The target is a DUF1934 domain-containing protein from Prevotellamassilia, and the sequence used here may be just one domain of it. The binder, a nanobody, was modelled against a site made mostly of strands and loops, where a hydrophobic patch lies among polar and charged side chains. All structures and outcomes below were computed, so every effect on binding is a prediction rather than a measurement.

Target sequence: MKKIKIESSLLTHTEHGEERIENQTEGHCEVGEHGVRLTFDELEENRHTVWVIADGLAECRRSGDVTSRFVFVPQRMLEAPYVIHGQTLPMQLYTHALSLKLSPKGGRCEIRYTLLQGGQAVADNHLELRFTFL

Starting nanobody: QVQLQESGGGLVQAGGSLRLSCAASGSTYSFRIMGWYRQAPGKQREFVAISAFVATSYAGSVKGRFTISRDNAKNTVYLQMNSLEPEDTAVYYCNVNIGFKSYWGQGTQVTVSA

This is the structural model for those sequences.
């Protein structure tokens, strides 16, 4: 495992407008033949996050105050269970596009997806995730 | 930093109604998931109601009697409590979740007399 700086930018568009949420932290990266596994903690947020990202597939698991599992497969709508304080909220996501670009210095992942609840679109999201080897 | 201001608790006779409010401030983000929880003396905090985007969910013990609602322009969540029973006596806590971070109010006491 290699230590990384990880930066995220989520541009989210809802019925209430557009918001950008940015975070920066440190974590670890395991590099495989066709993908990466990123692991980090955000202690003030009480959140542990694991990304597994490959061509055509990404998975984000979160635990702590919120537990979630988002699976991203382009052009697919998948269940995205979201658990908050013991209550499961039935969510779905539809992935429009997913890309991963690796370099000797790190990598960049972009995901465009729609978040749904009860089959109704509630947010259109553009996630940019960048990691840099330290 | 998010600050939560709860109001609307008090003493009420069984069969009565109360409306709780929780106003959130100090954040530039729209609130996505807001809820109410309660804790009776000697018991663990339990779920009451949650509002997540366009959906709501209730604990079975309050369904049909309690209604959660929200005013996104005011960043405020409400809990309308009708047909109150002594078993509803508890400290009621507002919960707001933004970007997977959870914020809690200090609580408001609801006491339902027989």
């Amino acid at each position: 495992m290699k230590k990384i700086k990880i930066e995220s930018s989520l541009l989210t568009h809802t019925e209430h407008g557009e918001e950008r949420i940015e975070n920066q932290t440190e974590g670890h990266c395991e590099v495989g033949e066709h993908g990466v596994r990123l692991t980090f903690d955000e202690l003030e947020e009480n959140r542990h996050t694991v990304w597994v990202i490959a061509d055509g597939l990404a998975e984000c698991r979160r635990s702590g105050d919120v537990t979630s599992r988002f699976v991203f497969v382009p052009q697919r709508m998948l269940e995205a269970p979201y658990v908050i304080h013991g209550q499961t909220l039935p969510m779905q996501l539809y992935t429009h596009a997913l890309s991963l670009k690796l370099s000797p210095k790190g990598g960049r992942c972009e995901i465009r997806y729609t978040l749904l609840q009860g089959g109704q679109a509630v947010a259109d999201n553009h996630l940019e995730l960048r990691f840099t080897f330290l | 930093q998010v600050q939560l201001q709860e109001s609307g608790g008090g003493l009420v006779q069984a069969g009565g109604s109360l409306r709780l409010s929780c106003a959130a401030s100090g954040s530039t983000y729209s609130f996505r998931i807001m809820g109410w929880y309660r804790q009776a003396p000697g018991k663990q905090r339990e779920f009451v109601a949650i509002s997540a985007f366009v959906a709501t969910s209730y604990a079975g013990s309050v369904k049909g009697r309690f209604t959660i609602s929200r005013d996104n322009a005011k960043n405020t969540v409400y809990l309308q409590m009708n047909s109150l029973e002594p078993e509803d006596t508890a400290v009621y806590y507002c919960n707001v979740n933004i970007g997977f971070k959870s914020y809690w109010g200090q609580g408001t006491q609801v006491t339902v007399s027989a």

Positions count sequentially along each chain and follow no antibody numbering scheme. At the start, the binder's CDR1 loop lay against target T14, E19 and I21. CDR2 covered target L89 and M91 and made backbone hydrogen bonds to Q117, while CDR3 reached target E45, V66, Y82 and I84. The framework touched target H16, H85 and Q87.

## Position 54

The first variant replaced V with R at position 54 in CDR2. The valine packed on target Q120 and V122, with a backbone hydrogen bond to Q117.

It scored above the starting design and became the current lead. Arginine kept all three contacts, and binder I33 gained packing on target I84. A long side chain with a polar tip may suit this glutamine-rich edge, though the contacts show no clear cause.

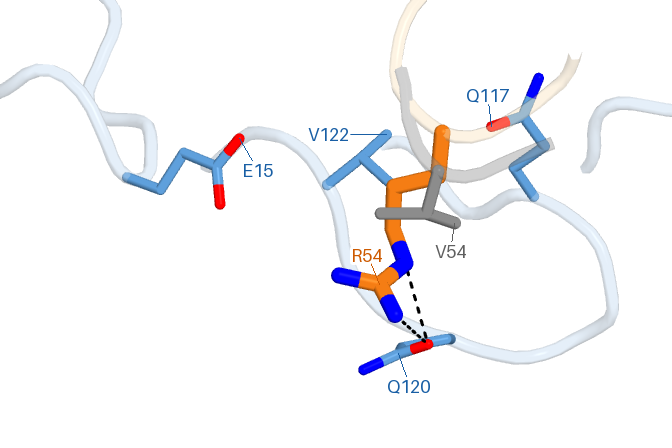
V to R at position 54 near target Q117, Q120 and V122, with the old side chain gray, the new one orange and target residues blue. Each close-up shows one of several predicted models, with close polar atoms joined by dashes; a bond that most other predictions lack is treated as absent in the text.

## Position 99

Next came G to R at position 99, where the CDR3 glycine had no steady target contact.

Predicted affinity increased, and the replacement was kept. Arginine packed on target I21 and made a backbone hydrogen bond to R47. The added packing probably outweighed the cost of sitting near R47's like charge.

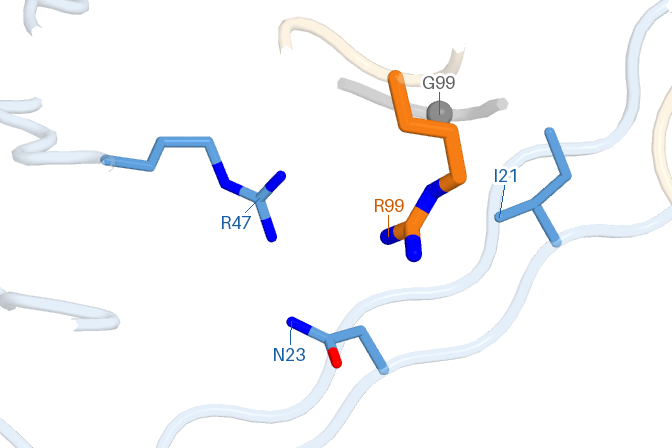
G to R at position 99, with target I21, N23 and R47.

## Positions 52 and 100

This variant paired A to F at position 52 with F to G at position 100. The alanine touched target L89 and bonded to Q117 through its backbone. The phenylalanine lay against target R62, V66, F70 and Y82.

The pair was predicted to boost binding greatly, and both were carried forward. Binder F52 kept the backbone bond and spanned target Y82, L89 and M91, while G100 only grazed the surface. Binder F31 also gained contact with target T12 and L115. An aromatic ring plausibly fills the hydrophobic patch better than alanine, but neither replacement was tested alone.

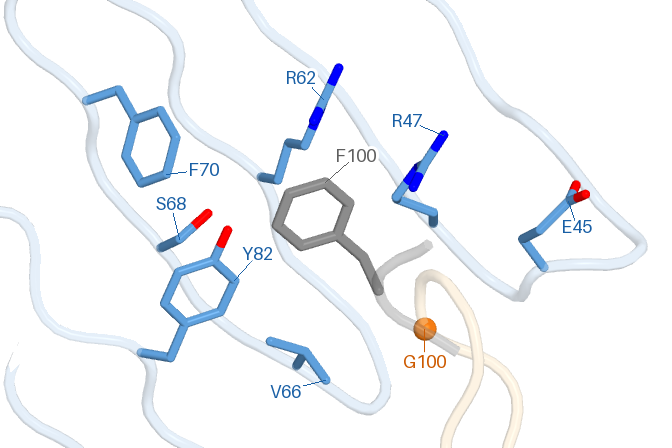
F to G at position 100, with target R62, V66, F70 and Y82.

## Positions 28, 29, 30 and 33

CDR1 received T to N at position 28, Y to K at 29, S to Y at 30 and I to L at 33. The old residues, in order, packed on target H16, brushed E19, hydrogen-bonded twice to E19 and packed on I84.

The variant scored far below the current lead. Binder N28 and K29 made little or no contact, Y30 moved onto target H16, and L33 touched Y82 and I84. Losing the serine's bonds to E19 is one likely cost.

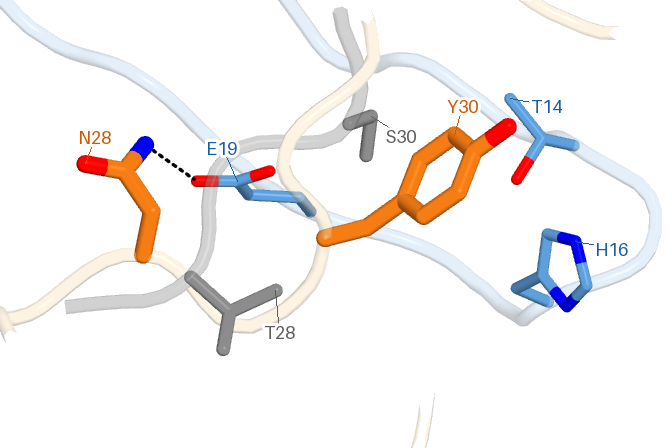
S to Y at position 30 and T to N at 28 near target T14, H16 and E19, with the old binder overlaid on the new pose.

## Positions 28, 53, 54 and 99

The replacements were T to R at position 28, F to I at 53, R to G at 54 and R to L at 99. Binder T28 had touched target H16, and F53 had packed on T14, M91 and V122. Binder R54 had bonded to target Q117 and Q120, while R99 met I21 and R47.

Predicted affinity decreased sharply. The model could not place this binder reliably, so there were no new contacts to interpret. Disturbing all three loops at once may have removed too much support.

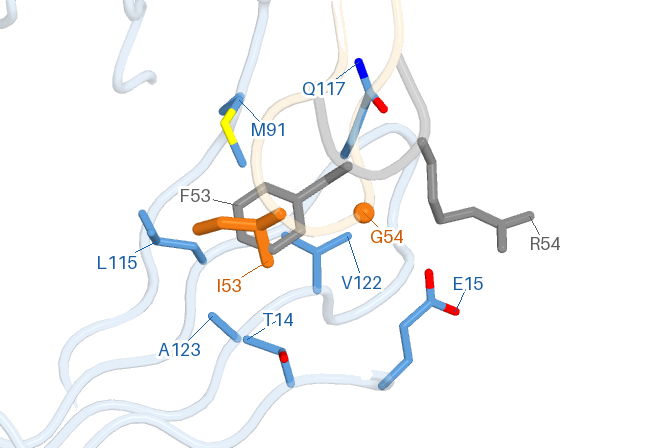
F to I at position 53 and R to G at 54, with target T14, M91, Q117 and V122.

## Positions 53 and 99

Here F to L at position 53 accompanied R to W at position 99. The phenylalanine sat on target T14, M91 and V122, and the arginine on I21, close to R47.

This was a much poorer predicted binder. Tryptophan packed on target L10, T12 and I21 and removed the like-charge pairing, but leucine reached only Q117 and V122. The smaller side chain at 53 may have cost more than the tryptophan offered, or tryptophan may itself fit poorly.

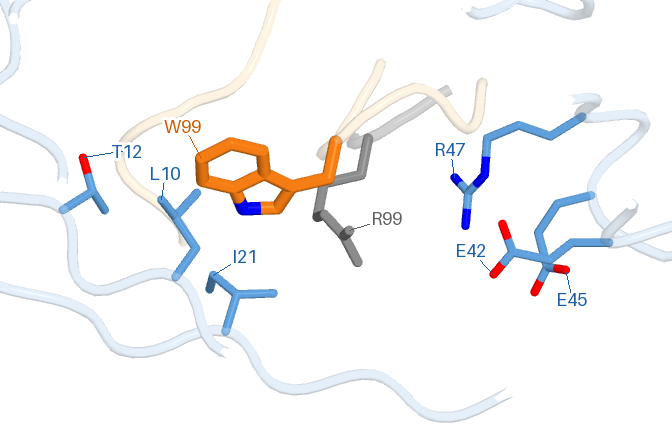
R to W at position 99, with target L10, T12, I21 and R47.

## Position 97

In CDR3, N to Y at position 97 replaced a residue that packed on target I84.

The change was predicted to diminish binding greatly. Tyrosine touched target D65 and V66 as well as I84, yet binder R99 lost its backbone bond to target R47. The bulky ring may have nudged the loop out of place.

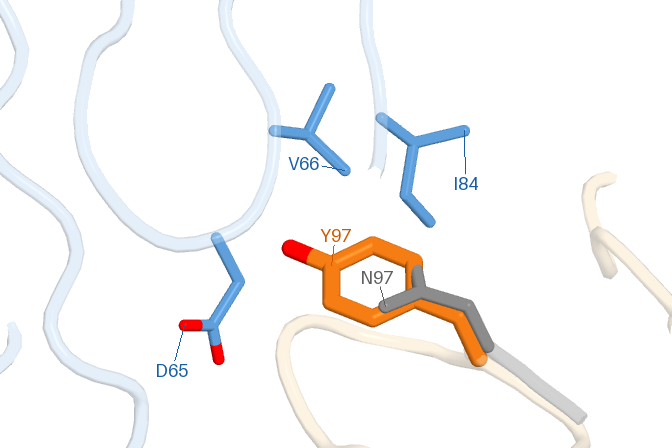
N to Y at position 97, with target D65, V66 and I84.

## Positions 52 and 54

This variant combined F to A at position 52 with R to S at position 54. The phenylalanine covered target Y82, L89 and M91, and the arginine packed on Q120 and V122.

It scored far below the current lead. Both backbone bonds to target Q117 survived, and serine added another hydrogen bond there, but of that packing only L89 remained. The bonds alone apparently could not make up for the lost side-chain contact.

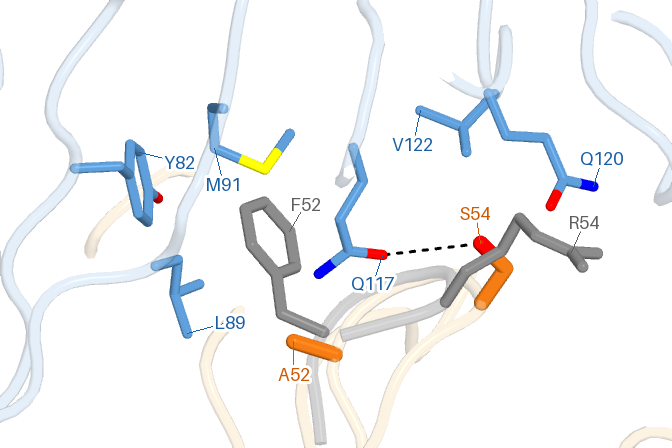
F to A at position 52 and R to S at 54, with target Y82, L89, M91, Q117, Q120 and V122.

## Positions 28 and 31

T to S at position 28 came with F to N at position 31. The threonine rested on target H16, and the phenylalanine on L10, T12, L115 and A123.

Predicted affinity decreased steeply. Serine had no steady contact, asparagine only skimmed the target, and binder S30 lost its bonds to target E19. A small polar residue is probably a poor substitute on this largely hydrophobic spot.

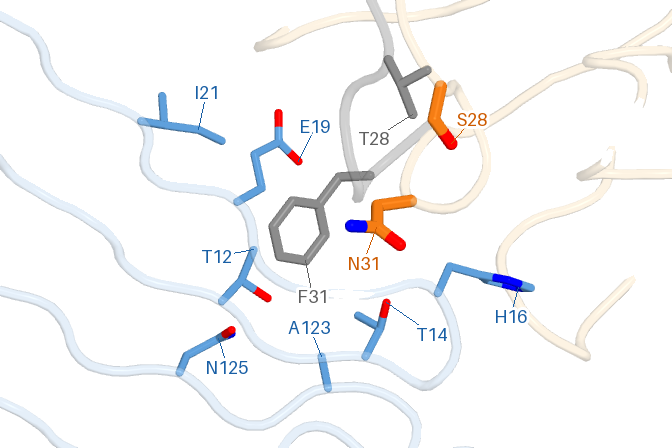
F to N at position 31 and T to S at 28, with target T12, T14, H16 and E19.

## Positions 33, 52, 53 and 57

This set comprised I to M at position 33, F to Q at 52, F to Y at 53 and S to I at 57. The isoleucine touched target I84, the two rings shared target M91 among their contacts, and the serine hydrogen-bonded to target Q87.

The result was a far poorer predicted binder, and its pose shifted. Glutamine bonded to target Y82 but left L89 and M91, tyrosine also left M91, and I57 lacked the Q87 bond. Uncovering the hydrophobic patch is a plausible cause, though the four effects cannot be separated.

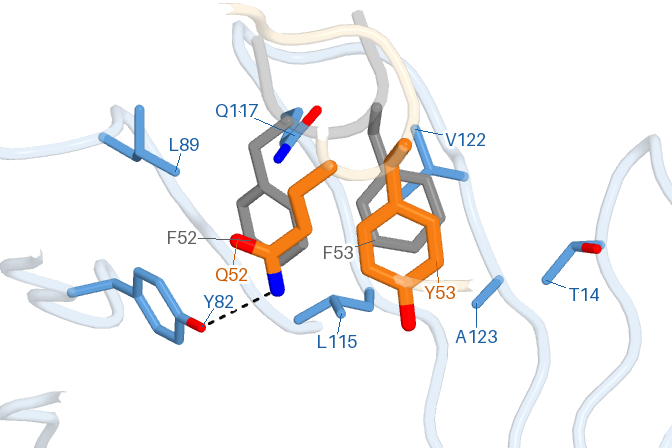
F to Q at position 52 and F to Y at 53, with target Y82, L89, Q117 and V122.

## Position 50

I to F at position 50 altered a CDR2 residue packed on target L89.

Predicted binding was greatly diminished. The ring touched target I84, Q87 and L89, while binder A55 lost contact with target P90. Phenylalanine may be too bulky here, despite touching more residues.

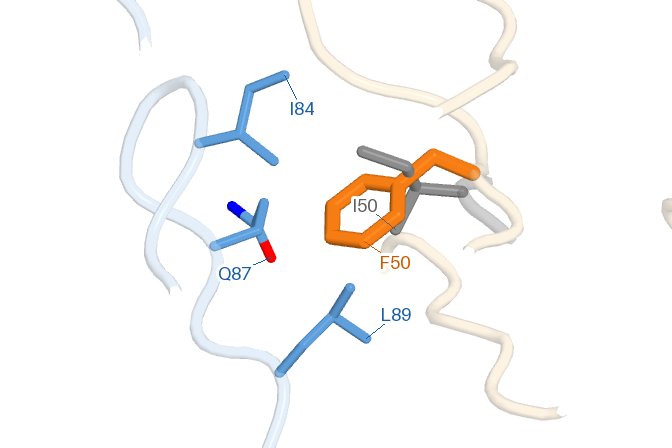
I to F at position 50, with target I84, Q87 and L89.

## Position 31

F to L at position 31 swapped out the ring lying on target L10, T12, L115 and A123.

The variant scored below the current lead. Leucine made only glancing contacts, which suggests that hydrophobic character was not enough without the ring's reach.

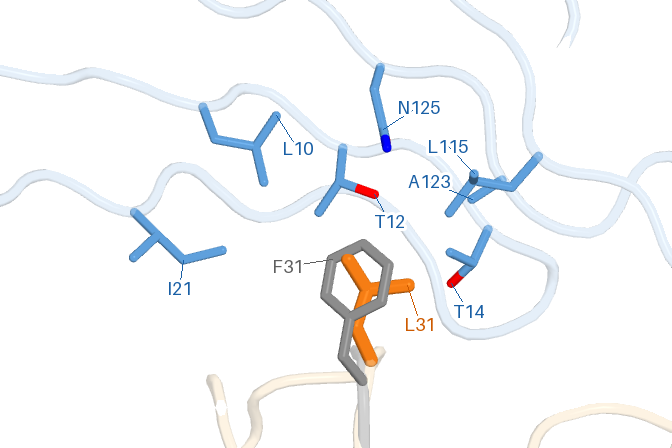
F to L at position 31, with target L10, T12, L115 and A123.

## Positions 29, 31, 53 and 97

This variant carried Y to I at position 29, F to N at 31, F to G at 53 and N to I at 97. The tyrosine brushed target E19, the phenylalanines packed around target L115 and V122 respectively, and the asparagine touched target I84.

Predicted affinity decreased by a wide margin. Binder I97 reached target V66 and I84, and N31 bonded to T14, but I29 and G53 contributed little contact. Removing two rings, along with losing binder S30's bonds to target E19, probably dominated.

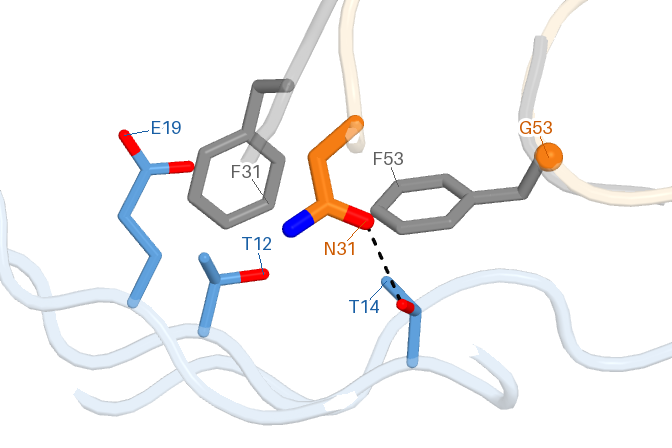
F to N at position 31 and F to G at 53 near target T12, T14 and E19, with the old binder overlaid on the new pose.

## Position 30

S to Y at position 30 was tried alone, replacing the serine that bonded twice to target E19.

It was a poorer predicted binder. Tyrosine packed on target H16 and bonded to its backbone, but both E19 bonds vanished and binder F31 and F53 lost some packing. A small hydrogen-bond donor seems to fit better beside this glutamate.

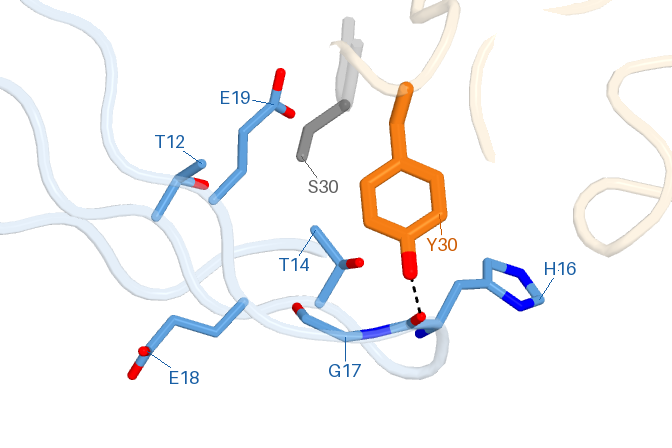
S to Y at position 30, with target T14, H16 and E19.

## Position 101

K to R at position 101 changed a CDR3 residue lying on target E44 and E45.

Predicted affinity was essentially unchanged, and the current lead stayed. Arginine packed on target E45 and bonded to the backbone of E44. Either positive side chain appears to suit this acidic helix.

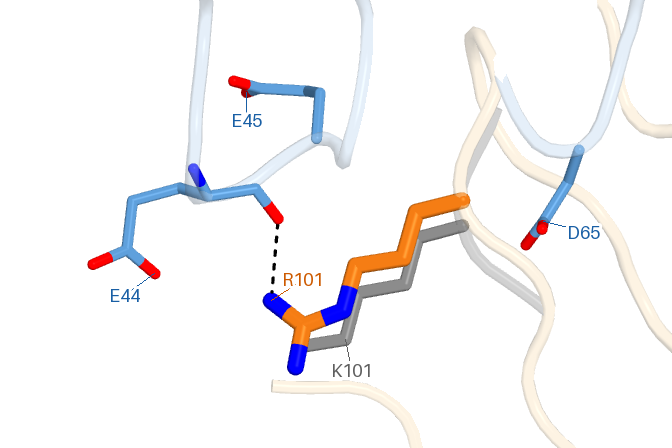
K to R at position 101, with target E44, E45 and D65.

## Positions 55, 97, 98 and 101

A to I at position 55 joined N to I at 97, I to V at 98 and K to R at 101. The alanine touched target P90 and bonded to Q117 through its backbone. Binder N97 met target I84, I98 had no steady contact, and K101 lay on target E44 and E45.

This combination scored above the current lead and replaced it. Binder I55 added packing on target Q117, I97 added V66, and V98 still had no steady partner. Binder R101 behaved as before, while F31 lost target T12 and L115. Since R101 was neutral alone, the new isoleucines are plausible contributors, but neither was isolated.

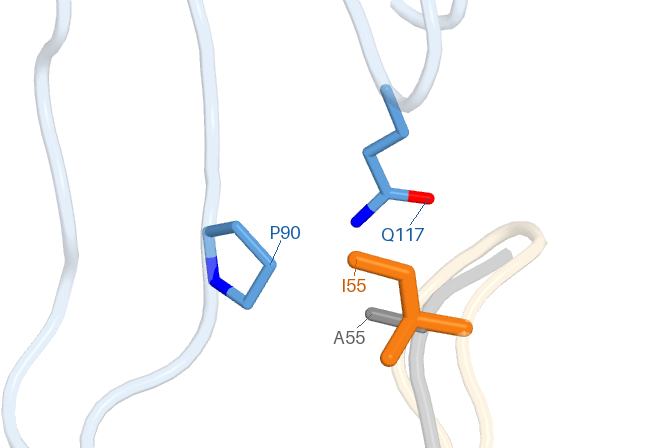
A to I at position 55, with target P90 and Q117.

## Position 50 again

I to M at position 50 replaced an isoleucine that now packed on target I84 and L89.

The replacement was predicted to diminish binding. Methionine touched the same two residues, so the contacts do not explain the drop. Taken with the phenylalanine result, it hints at a preference for a compact, branched shape.

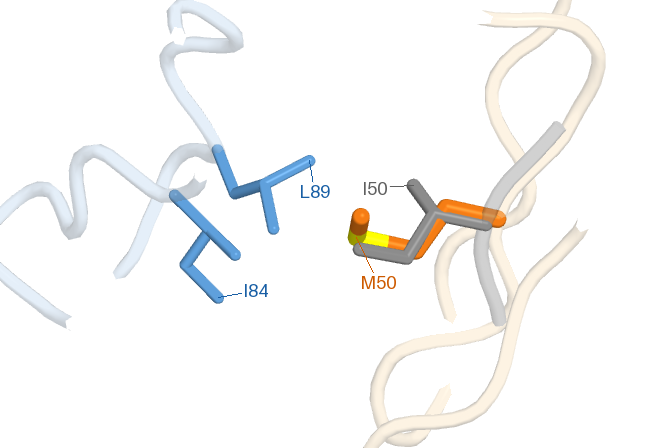
I to M at position 50, with target I84 and L89.

## Position 54 again

R to K at position 54 exchanged the arginine that bonded to target Q117 and Q120 and packed on V122.

The variant scored about level with the current lead, which was retained. Lysine kept the Q117 backbone bond and Q120 packing. It formed a salt bridge with target E15, perhaps offsetting the lost Q120 bond and V122 contact.

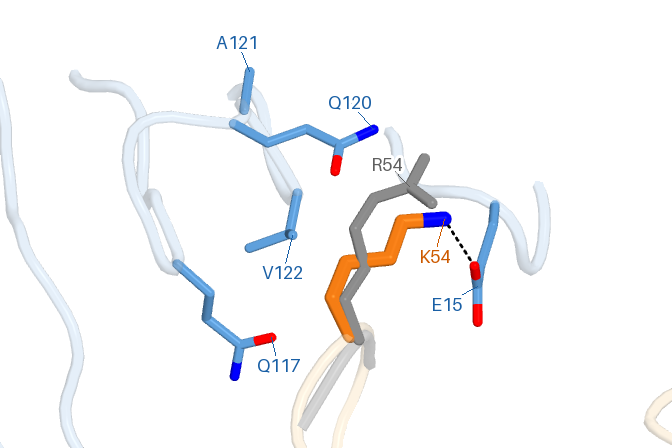
R to K at position 54, with target E15, Q117, Q120 and V122.

## What the target wants

The best design carried F52, R54, I55, I97, V98, R99, G100 and R101. It scored far above the start, with a confidently predicted interface.

Final nanobody: QVQLQESGGGLVQAGGSLRLSCAASGSTYSFRIMGWYRQAPGKQREFVAISFFRITSYAGSVKGRFTISRDNAKNTVYLQMNSLEPEDTAVYYCNVIVRGRSYWGQGTQVTVSA

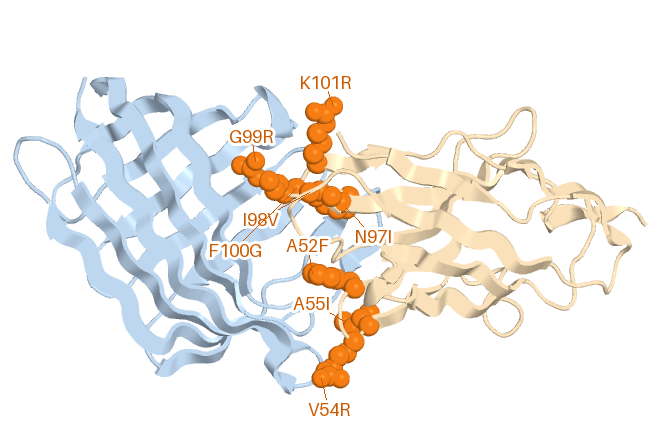
The final complex, with the target pale blue, the binder pale orange and side chains that differ from the start as orange spheres.

The predictions favor a hydrophobic center in CDR2, with binder F52 across target Y82, L89 and M91, F53 beside V122, and isoleucine at 50 on I84 and L89. Backbone bonds from binder positions 52, 54 and 55 hold target Q117. Isoleucines at 55 and 97 and glycine at 100 belong to the best design, although their individual value is unresolved.

Around that center, the predictions favor long, positive side chains. Arginine or lysine serves at binder position 54 near target Q120, and at 101 beside E44 and E45. Binder R99 packs on target I21 and, in the final model, bonds to N23 and forms a salt bridge with E45. In CDR1, serine at 30 secures target E19, and phenylalanine was preferred at 31, though its contacts faded in the final model.

The predictions argue against bulky rings at binder positions 30, 50 and 97, methionine at 50, and combinations that strip the rings from 31, 52 or 53. Touching more target residues did not reliably help when existing packing or hydrogen bonds were lost in exchange.